# A nanobody against the helix-and-loop face of a DUF503 protein

A surface that mixes exposed aromatic rings, polar helical side chains and open loop backbone poses a chemical problem: a binder must cover the nonpolar patches without stranding the polar groups beside them. Such a site lies on the target studied here, a DUF503 family protein from a Deltaproteobacteria bacterium. Every structure and binding outcome below came from prediction, and none from experiment.

Target sequence: MWVAAGKIILDFYGNQNIKEKRHQMAALLADVHKEFNASAVEVADFDDLERCVIGLALAAGTEQGARSAMKRLLEHIDSNAFARVMVEDTDVFGYD

Starting nanobody sequence: EVQLVESGGGLVQAGGSLRLSCVASGITISTRPLAWYRQPPGNERDWVATINGKLTAYADSVKGRFTVSRDNAKNTLYLQMNSLEPEDTATYYCWDGRNRIWGQGTLVTVSS

Both chains are numbered sequentially, without an antibody scheme, and all edits refer to the binder. A script chose them, and each variant was compared with the baseline, the best design up to that point.

Initially, binder Pro33 in CDR1 lay against target Tyr13 and Phe82, and Arg98 in CDR3 also met Tyr13. In CDR2, Thr50, Asn52, Leu55 and Ala57 gathered around Phe82. Framework residues Tyr37, Trp47 and Asp60 faced target Glu20 and His23.

## CDR2 and the neighbouring CDR1

Gly53→Pro with Ala57→Asn ranked lower. Pro53 settled against target Ser79, but Asn57 gave up alanine's contacts with target Gln24 and Phe82. Binder Leu55 also left Phe82, and Asp60 lost its hydrogen bond to target His23. A larger, polar group may fit poorly beside the ring, although proline could also have distorted the loop.

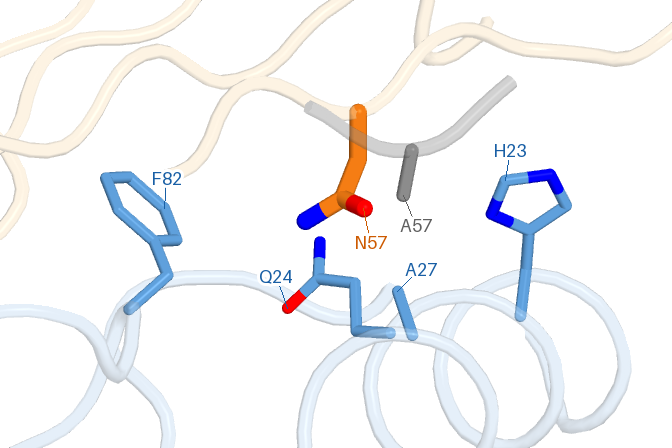
Ala57→Asn near target His23, Gln24, Ala27 and Phe82, with the old side chain gray, the new one orange and target residues blue. In every panel, a dashed line is a polar contact in that particular model; the text goes by what most predictions agree on, which may be fewer bonds.

Gly53→Arg and Leu55→Asp produced a large predicted loss, and the complex could not be modelled reliably. Leucine had spanned target Leu28, Asp31, Asn80 and Phe82. A carboxylate there would plausibly lose nonpolar contact and repel Asp31, though the bulk added at 53 may have contributed.

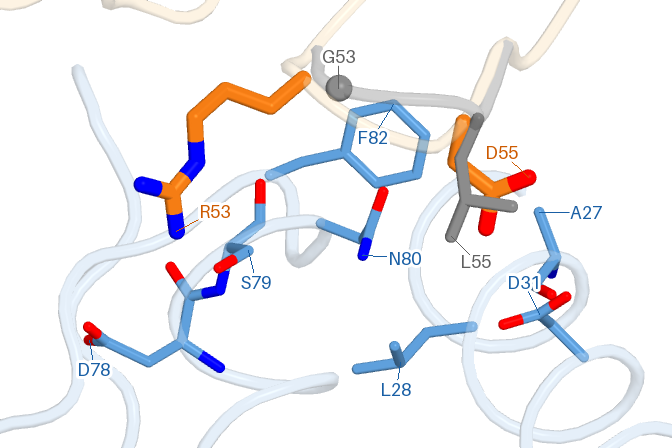
Leu55→Asp and Gly53→Arg, laid onto the baseline pose, near target Leu28, Asp31, Asn80 and Phe82.

With Arg32→Asn alone, predicted binding was weaker. Neither residue touched the target consistently, yet binder Pro33 lost target Phe82 and Arg98 lost Tyr13. The effect was presumably indirect, perhaps through the shape of CDR1.

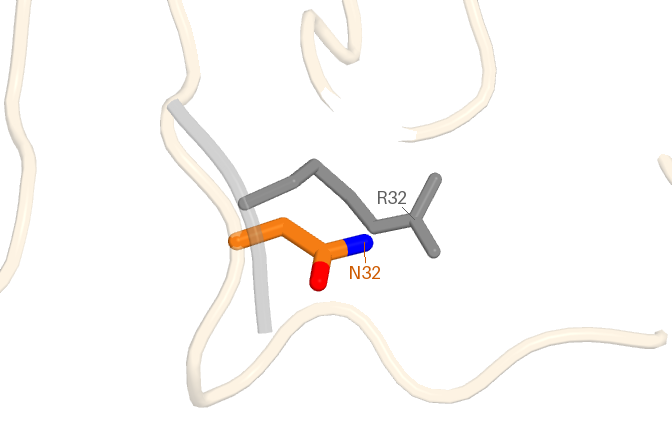
Arg32→Asn, with no target residue close enough to be drawn.

Pro33→Val, Gly53→Ser and Tyr58→Thr together ranked far lower. Valine kept both aromatic contacts, and position 58 still only grazed target His23. Ser53 and Asn52 gained hydrogen bonds to the target backbone at Ser79 and Asn80, respectively, while binder Lys54 and Leu55 lost their hold on Asn80. These shifts suggest a displaced CDR2, but do not readily explain so large a drop.

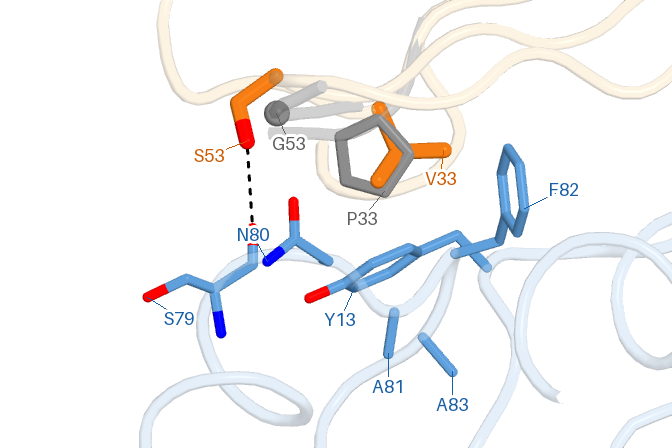
Pro33→Val and Gly53→Ser near target Tyr13, Ser79, Asn80 and Phe82.

Lys54→His, Leu55→Trp and Trp95→Gln were computed to be highly unfavorable, leaving no dependable binding geometry. Lys54 had bonded to target Asn80 through its backbone, which histidine could in principle also do. An indole may have overfilled the leucine site, and removing Trp95 from near target Tyr13, Gly14 and Gln16 may have unsettled CDR3.

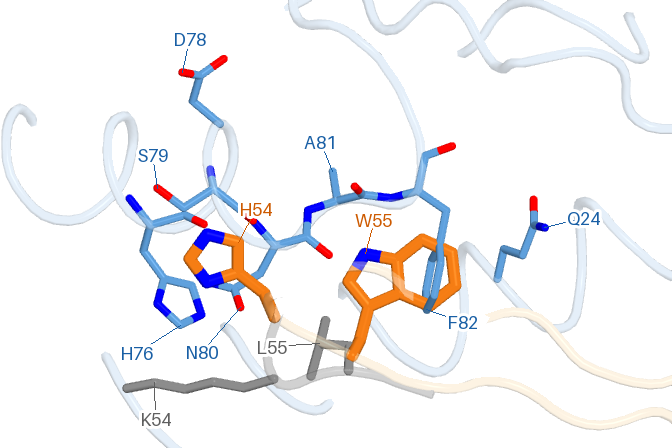
Leu55→Trp and Lys54→His, laid onto the baseline pose, near target Gln24, Asn80 and Phe82.

For Pro33→Leu, Ile51→Val and Tyr58→Ser, predicted binding was much reduced. The binder's placement became uncertain. Leucine might be too long for the space at target Tyr13 and Phe82, while the other edits trimmed marginal residues that could support CDR2.

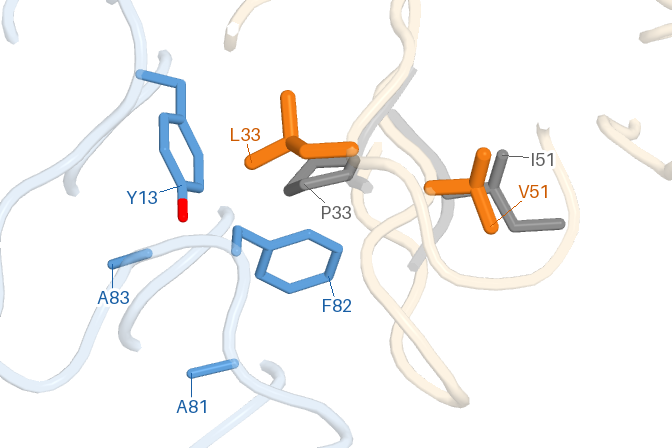
Pro33→Leu and Ile51→Val, laid onto the baseline pose, near target Tyr13 and Phe82.

## The target's Tyr13 loop and Asp78–Ala83 backbone

Pro33→Val with Arg98→Asn left predicted binding essentially unchanged. Valine again met target Tyr13 and Phe82, asparagine still lay against Tyr13, and binder Asp60 gained a salt bridge to target Lys19. Contact with the tyrosine apparently did not require a positive charge. The starting design remained the baseline.

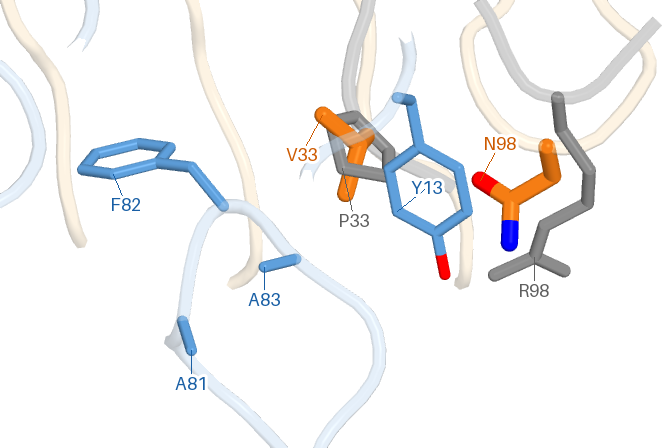
Pro33→Val and Arg98→Asn near target Tyr13 and Phe82.

Ile51→Thr, Asn52→Arg and Arg98→Asn gave a predicted gain. Asn52 had hydrogen-bonded to the backbone of target Ala81 and touched Phe82. Arg52 kept both interactions, reached the backbone of Asp78, and lay along Ser79, Asn80 and Ala81. A long side chain ending in several hydrogen-bond donors suits the carbonyls exposed at a helix end. Contacts at 51 and 98 were unchanged, making arginine the likely, though not isolated, cause. All three edits entered the baseline.

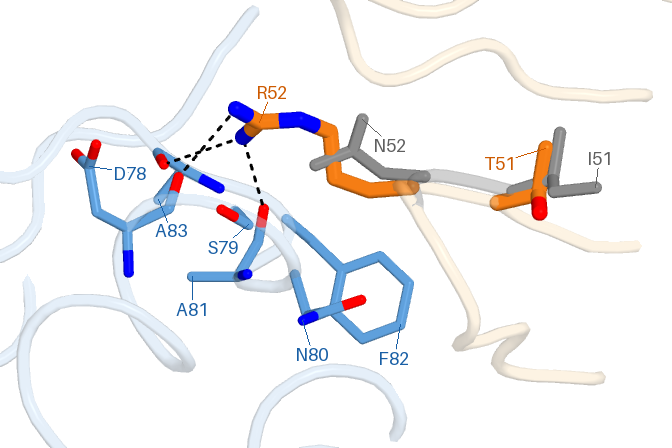
Asn52→Arg and Ile51→Thr beside target residues Asp78 to Ala83.

Thr51→Asp, Lys54→Thr and Trp95→Asn ranked far lower, with no trustworthy model of the complex. In the baseline, Trp95 rested against target Gly14 and hydrogen-bonded to its backbone. Losing that ring may have mattered, but so might the new charge at 51 or the branching at 54.

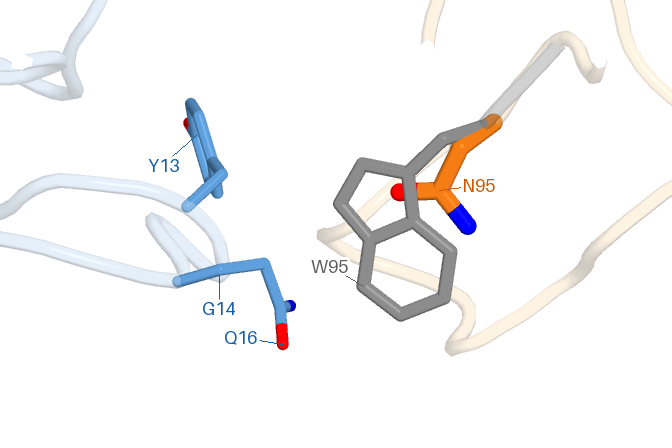
Trp95→Asn, laid onto the baseline pose, near target Tyr13, Gly14 and Gln16.

The single edit Arg52→Lys was computed to be unfavorable. Lysine preserved the charge and the backbone hydrogen bonds to target Asp78 and Ala81, but lost the close fit along Ser79 to Phe82. Binder Trp95 also lost its bond to target Gly14. Arginine's broad, flat guanidinium group therefore seemed to contribute surface contact as well as donors.

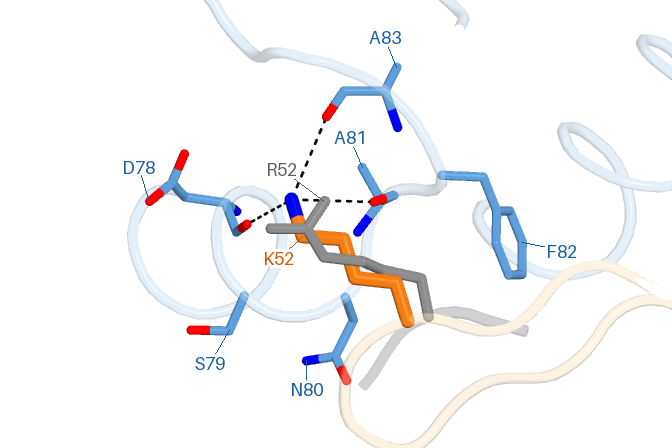
Arg52→Lys beside target residues Asp78 to Ala83.

Predicted binding was stronger with Tyr58→Phe and Asn98→Pro. Position 58 remained marginal to target His23, and proline took over the contact with Tyr13. Proline rings often stack well on aromatics and can stiffen a loop, either of which might explain the result. The bond from binder Trp95 to target Gly14 was absent, so it appeared dispensable. Both edits were carried forward.

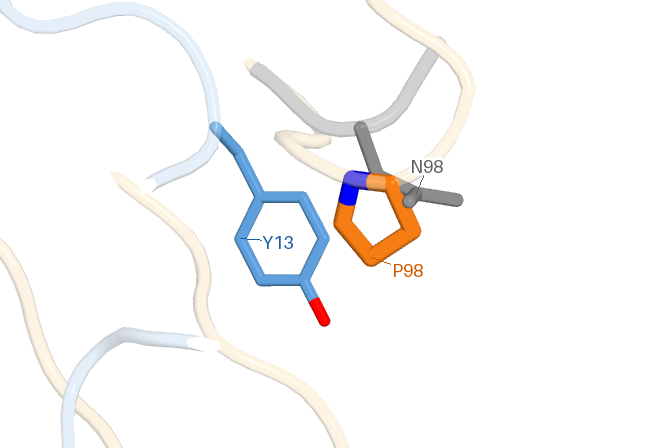
Asn98→Pro beside target Tyr13.

The reversion Phe58→Tyr ranked about the same. Either ring merely brushed target His23, so the hydroxyl seemed immaterial, which pointed to Pro98 as the source of the preceding gain. The baseline kept Phe58.

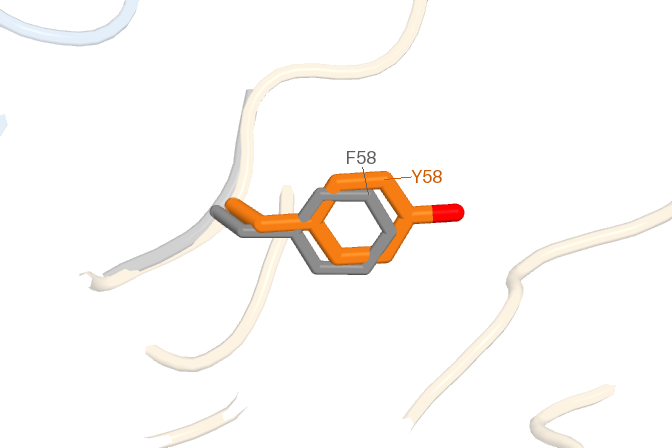
Phe58→Tyr, with no target residue near enough to be shown.

## The target's helical face and aromatic rings

Thr50→Ser, Arg52→Tyr and Arg100→Asn brought a large predicted loss. Serine kept the hydrogen bond to target Gln24 but fitted less closely against it. Tyr52 covered target Asn80 to Phe82 without arginine's backbone bonds, and Asn100 forfeited a salt bridge to target Glu50. Binder Leu55 and Ala57 also slipped off Phe82, so the damage was probably shared.

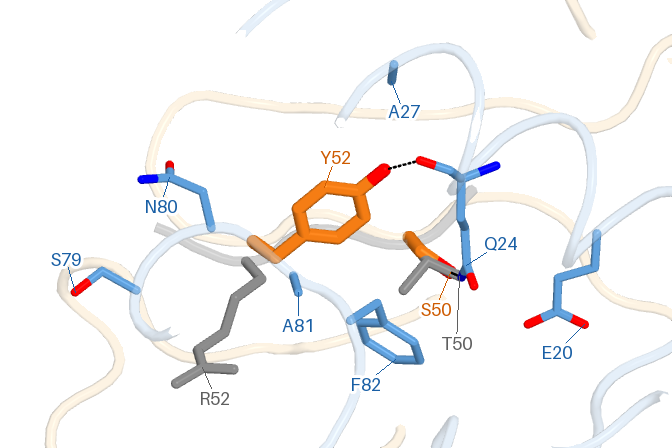
Arg52→Tyr and Thr50→Ser near target Gln24, Asn80, Ala81 and Phe82.

Predicted binding was also much weaker with Thr50→Ala, Leu55→Met and Arg100→Lys. Alanine could not hydrogen-bond to target Gln24, and lysine did not keep the salt bridge to target Glu50. Methionine reached target Ala27 but left Phe82, as did binder Ala57. Nonpolar character alone did not appear to reproduce leucine's fit.

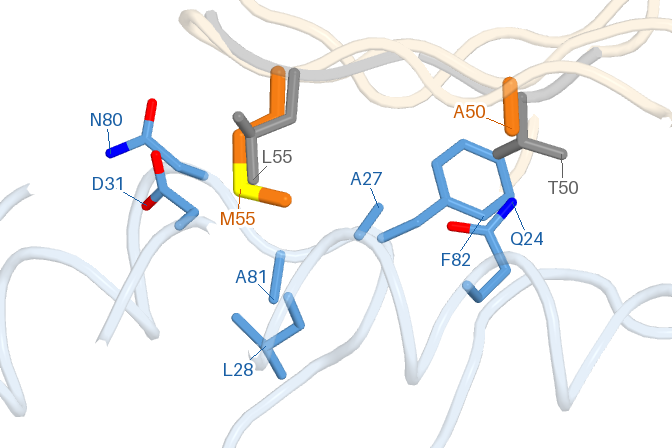
Leu55→Met and Thr50→Ala near target Gln24, Ala27, Leu28 and Phe82.

Leu55→Tyr and Ala59→Asp were computed to be strongly unfavorable. Tyrosine abandoned leucine's contacts and only skimmed target Asn80. Binder Thr50 and Lys54 lost their hydrogen bonds to target Gln24 and Asn80, and Arg52 left Phe82. Asp59 formed a salt bridge with target Lys19, but this evidently could not offset a loosened CDR2.

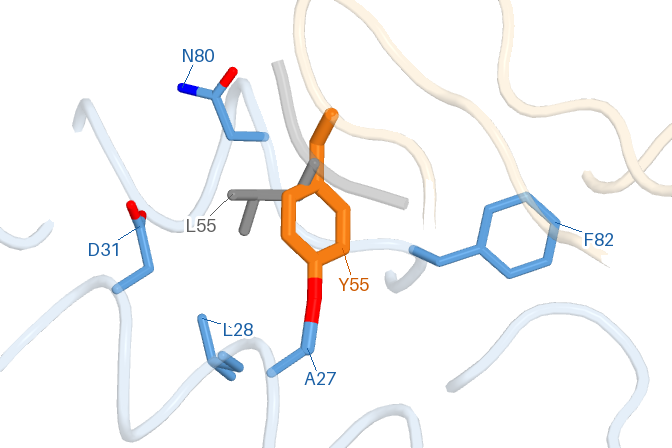
Leu55→Tyr near target Leu28, Asp31, Asn80 and Phe82.

Arg52→Gly with Leu55→Ile reduced predicted binding. Glycine lost the bonds to the target backbone at Asp78 and Ala81 and most of the contact along that segment. Isoleucine traded target Leu28 for Ala27 but held Asp31, Asn80 and Phe82. The missing arginine was the likelier cause, although isoleucine was never tested alone.

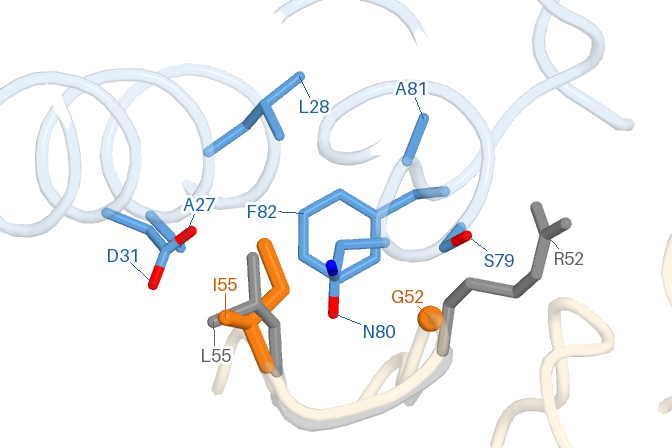
Leu55→Ile and Arg52→Gly near target Ala27, Leu28, Asn80 and Phe82.

Pro33→Val on its own improved predicted binding. Like proline, valine met target Tyr13 and Phe82, but the surroundings changed. Binder Trp95 came against Tyr13, Arg100 hydrogen-bonded to that residue's backbone, and the backbone of Arg45 bonded to target Gln16. Valine may have let this loop seat more closely. Earlier variants containing it had shown no gain, so its benefit probably depended on the accompanying residues. The edit was retained.

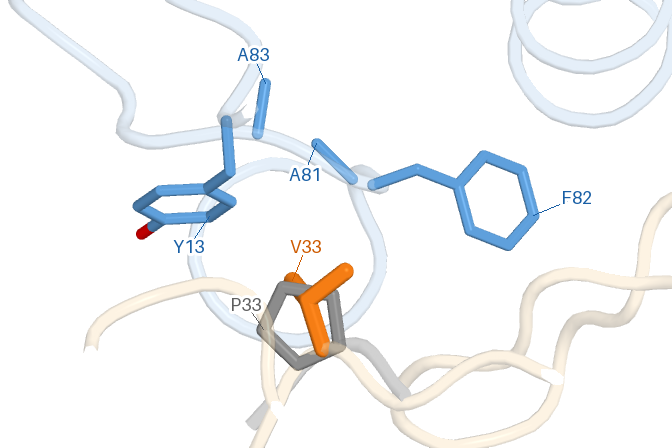
Pro33→Val near target Tyr13, Ala81, Phe82 and Ala83.

## The resulting interface

That variant was the best overall. It carried Pro33→Val, Ile51→Thr, Asn52→Arg, Tyr58→Phe and Arg98→Pro, ranked far above the starting design, and had a confidently predicted interface.

Final nanobody sequence: EVQLVESGGGLVQAGGSLRLSCVASGITISTRVLAWYRQPPGNERDWVATTRGKLTAFADSVKGRFTVSRDNAKNTLYLQMNSLEPEDTATYYCWDGPNRIWGQGTLVTVSS

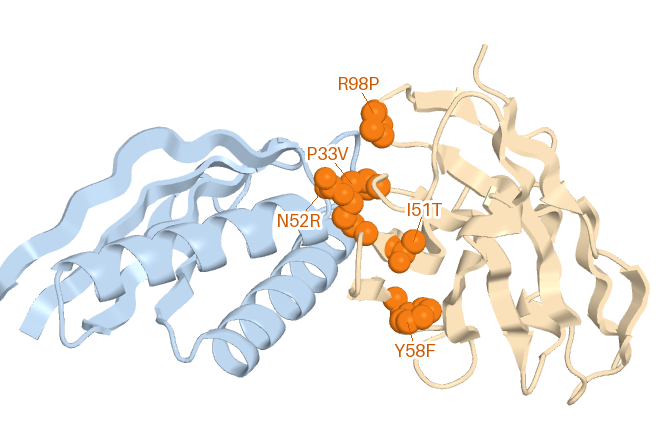
The final complex, with the target pale blue, the binder pale orange and side chains that differ from the start as orange spheres.

The predictions favor compact nonpolar side chains around the target's two exposed rings: binder Val33 against both, Pro98 on Tyr13, and Leu55 and Ala57 at Phe82. They favor arginine at 52, lying along the target's Asp78–Ala83 segment and bonding to its backbone, and threonine at 50, whose hydroxyl meets target Gln24. Binder Trp95 and Arg100 complete the contact with Tyr13, while Tyr37, Trp47 and Asp60 hold target Glu20 and His23. Position 58 accepts either Phe or Tyr.

The predictions disfavor lysine at 52 and asparagine at 32. On the less certain evidence of combined edits, they also argue against charged or aromatic residues at 55, small residues at 58, and replacing Gly53, Trp95 or Arg100. New polar contacts were not predicted to compensate when the fit around target Asn80 and Phe82 was disturbed.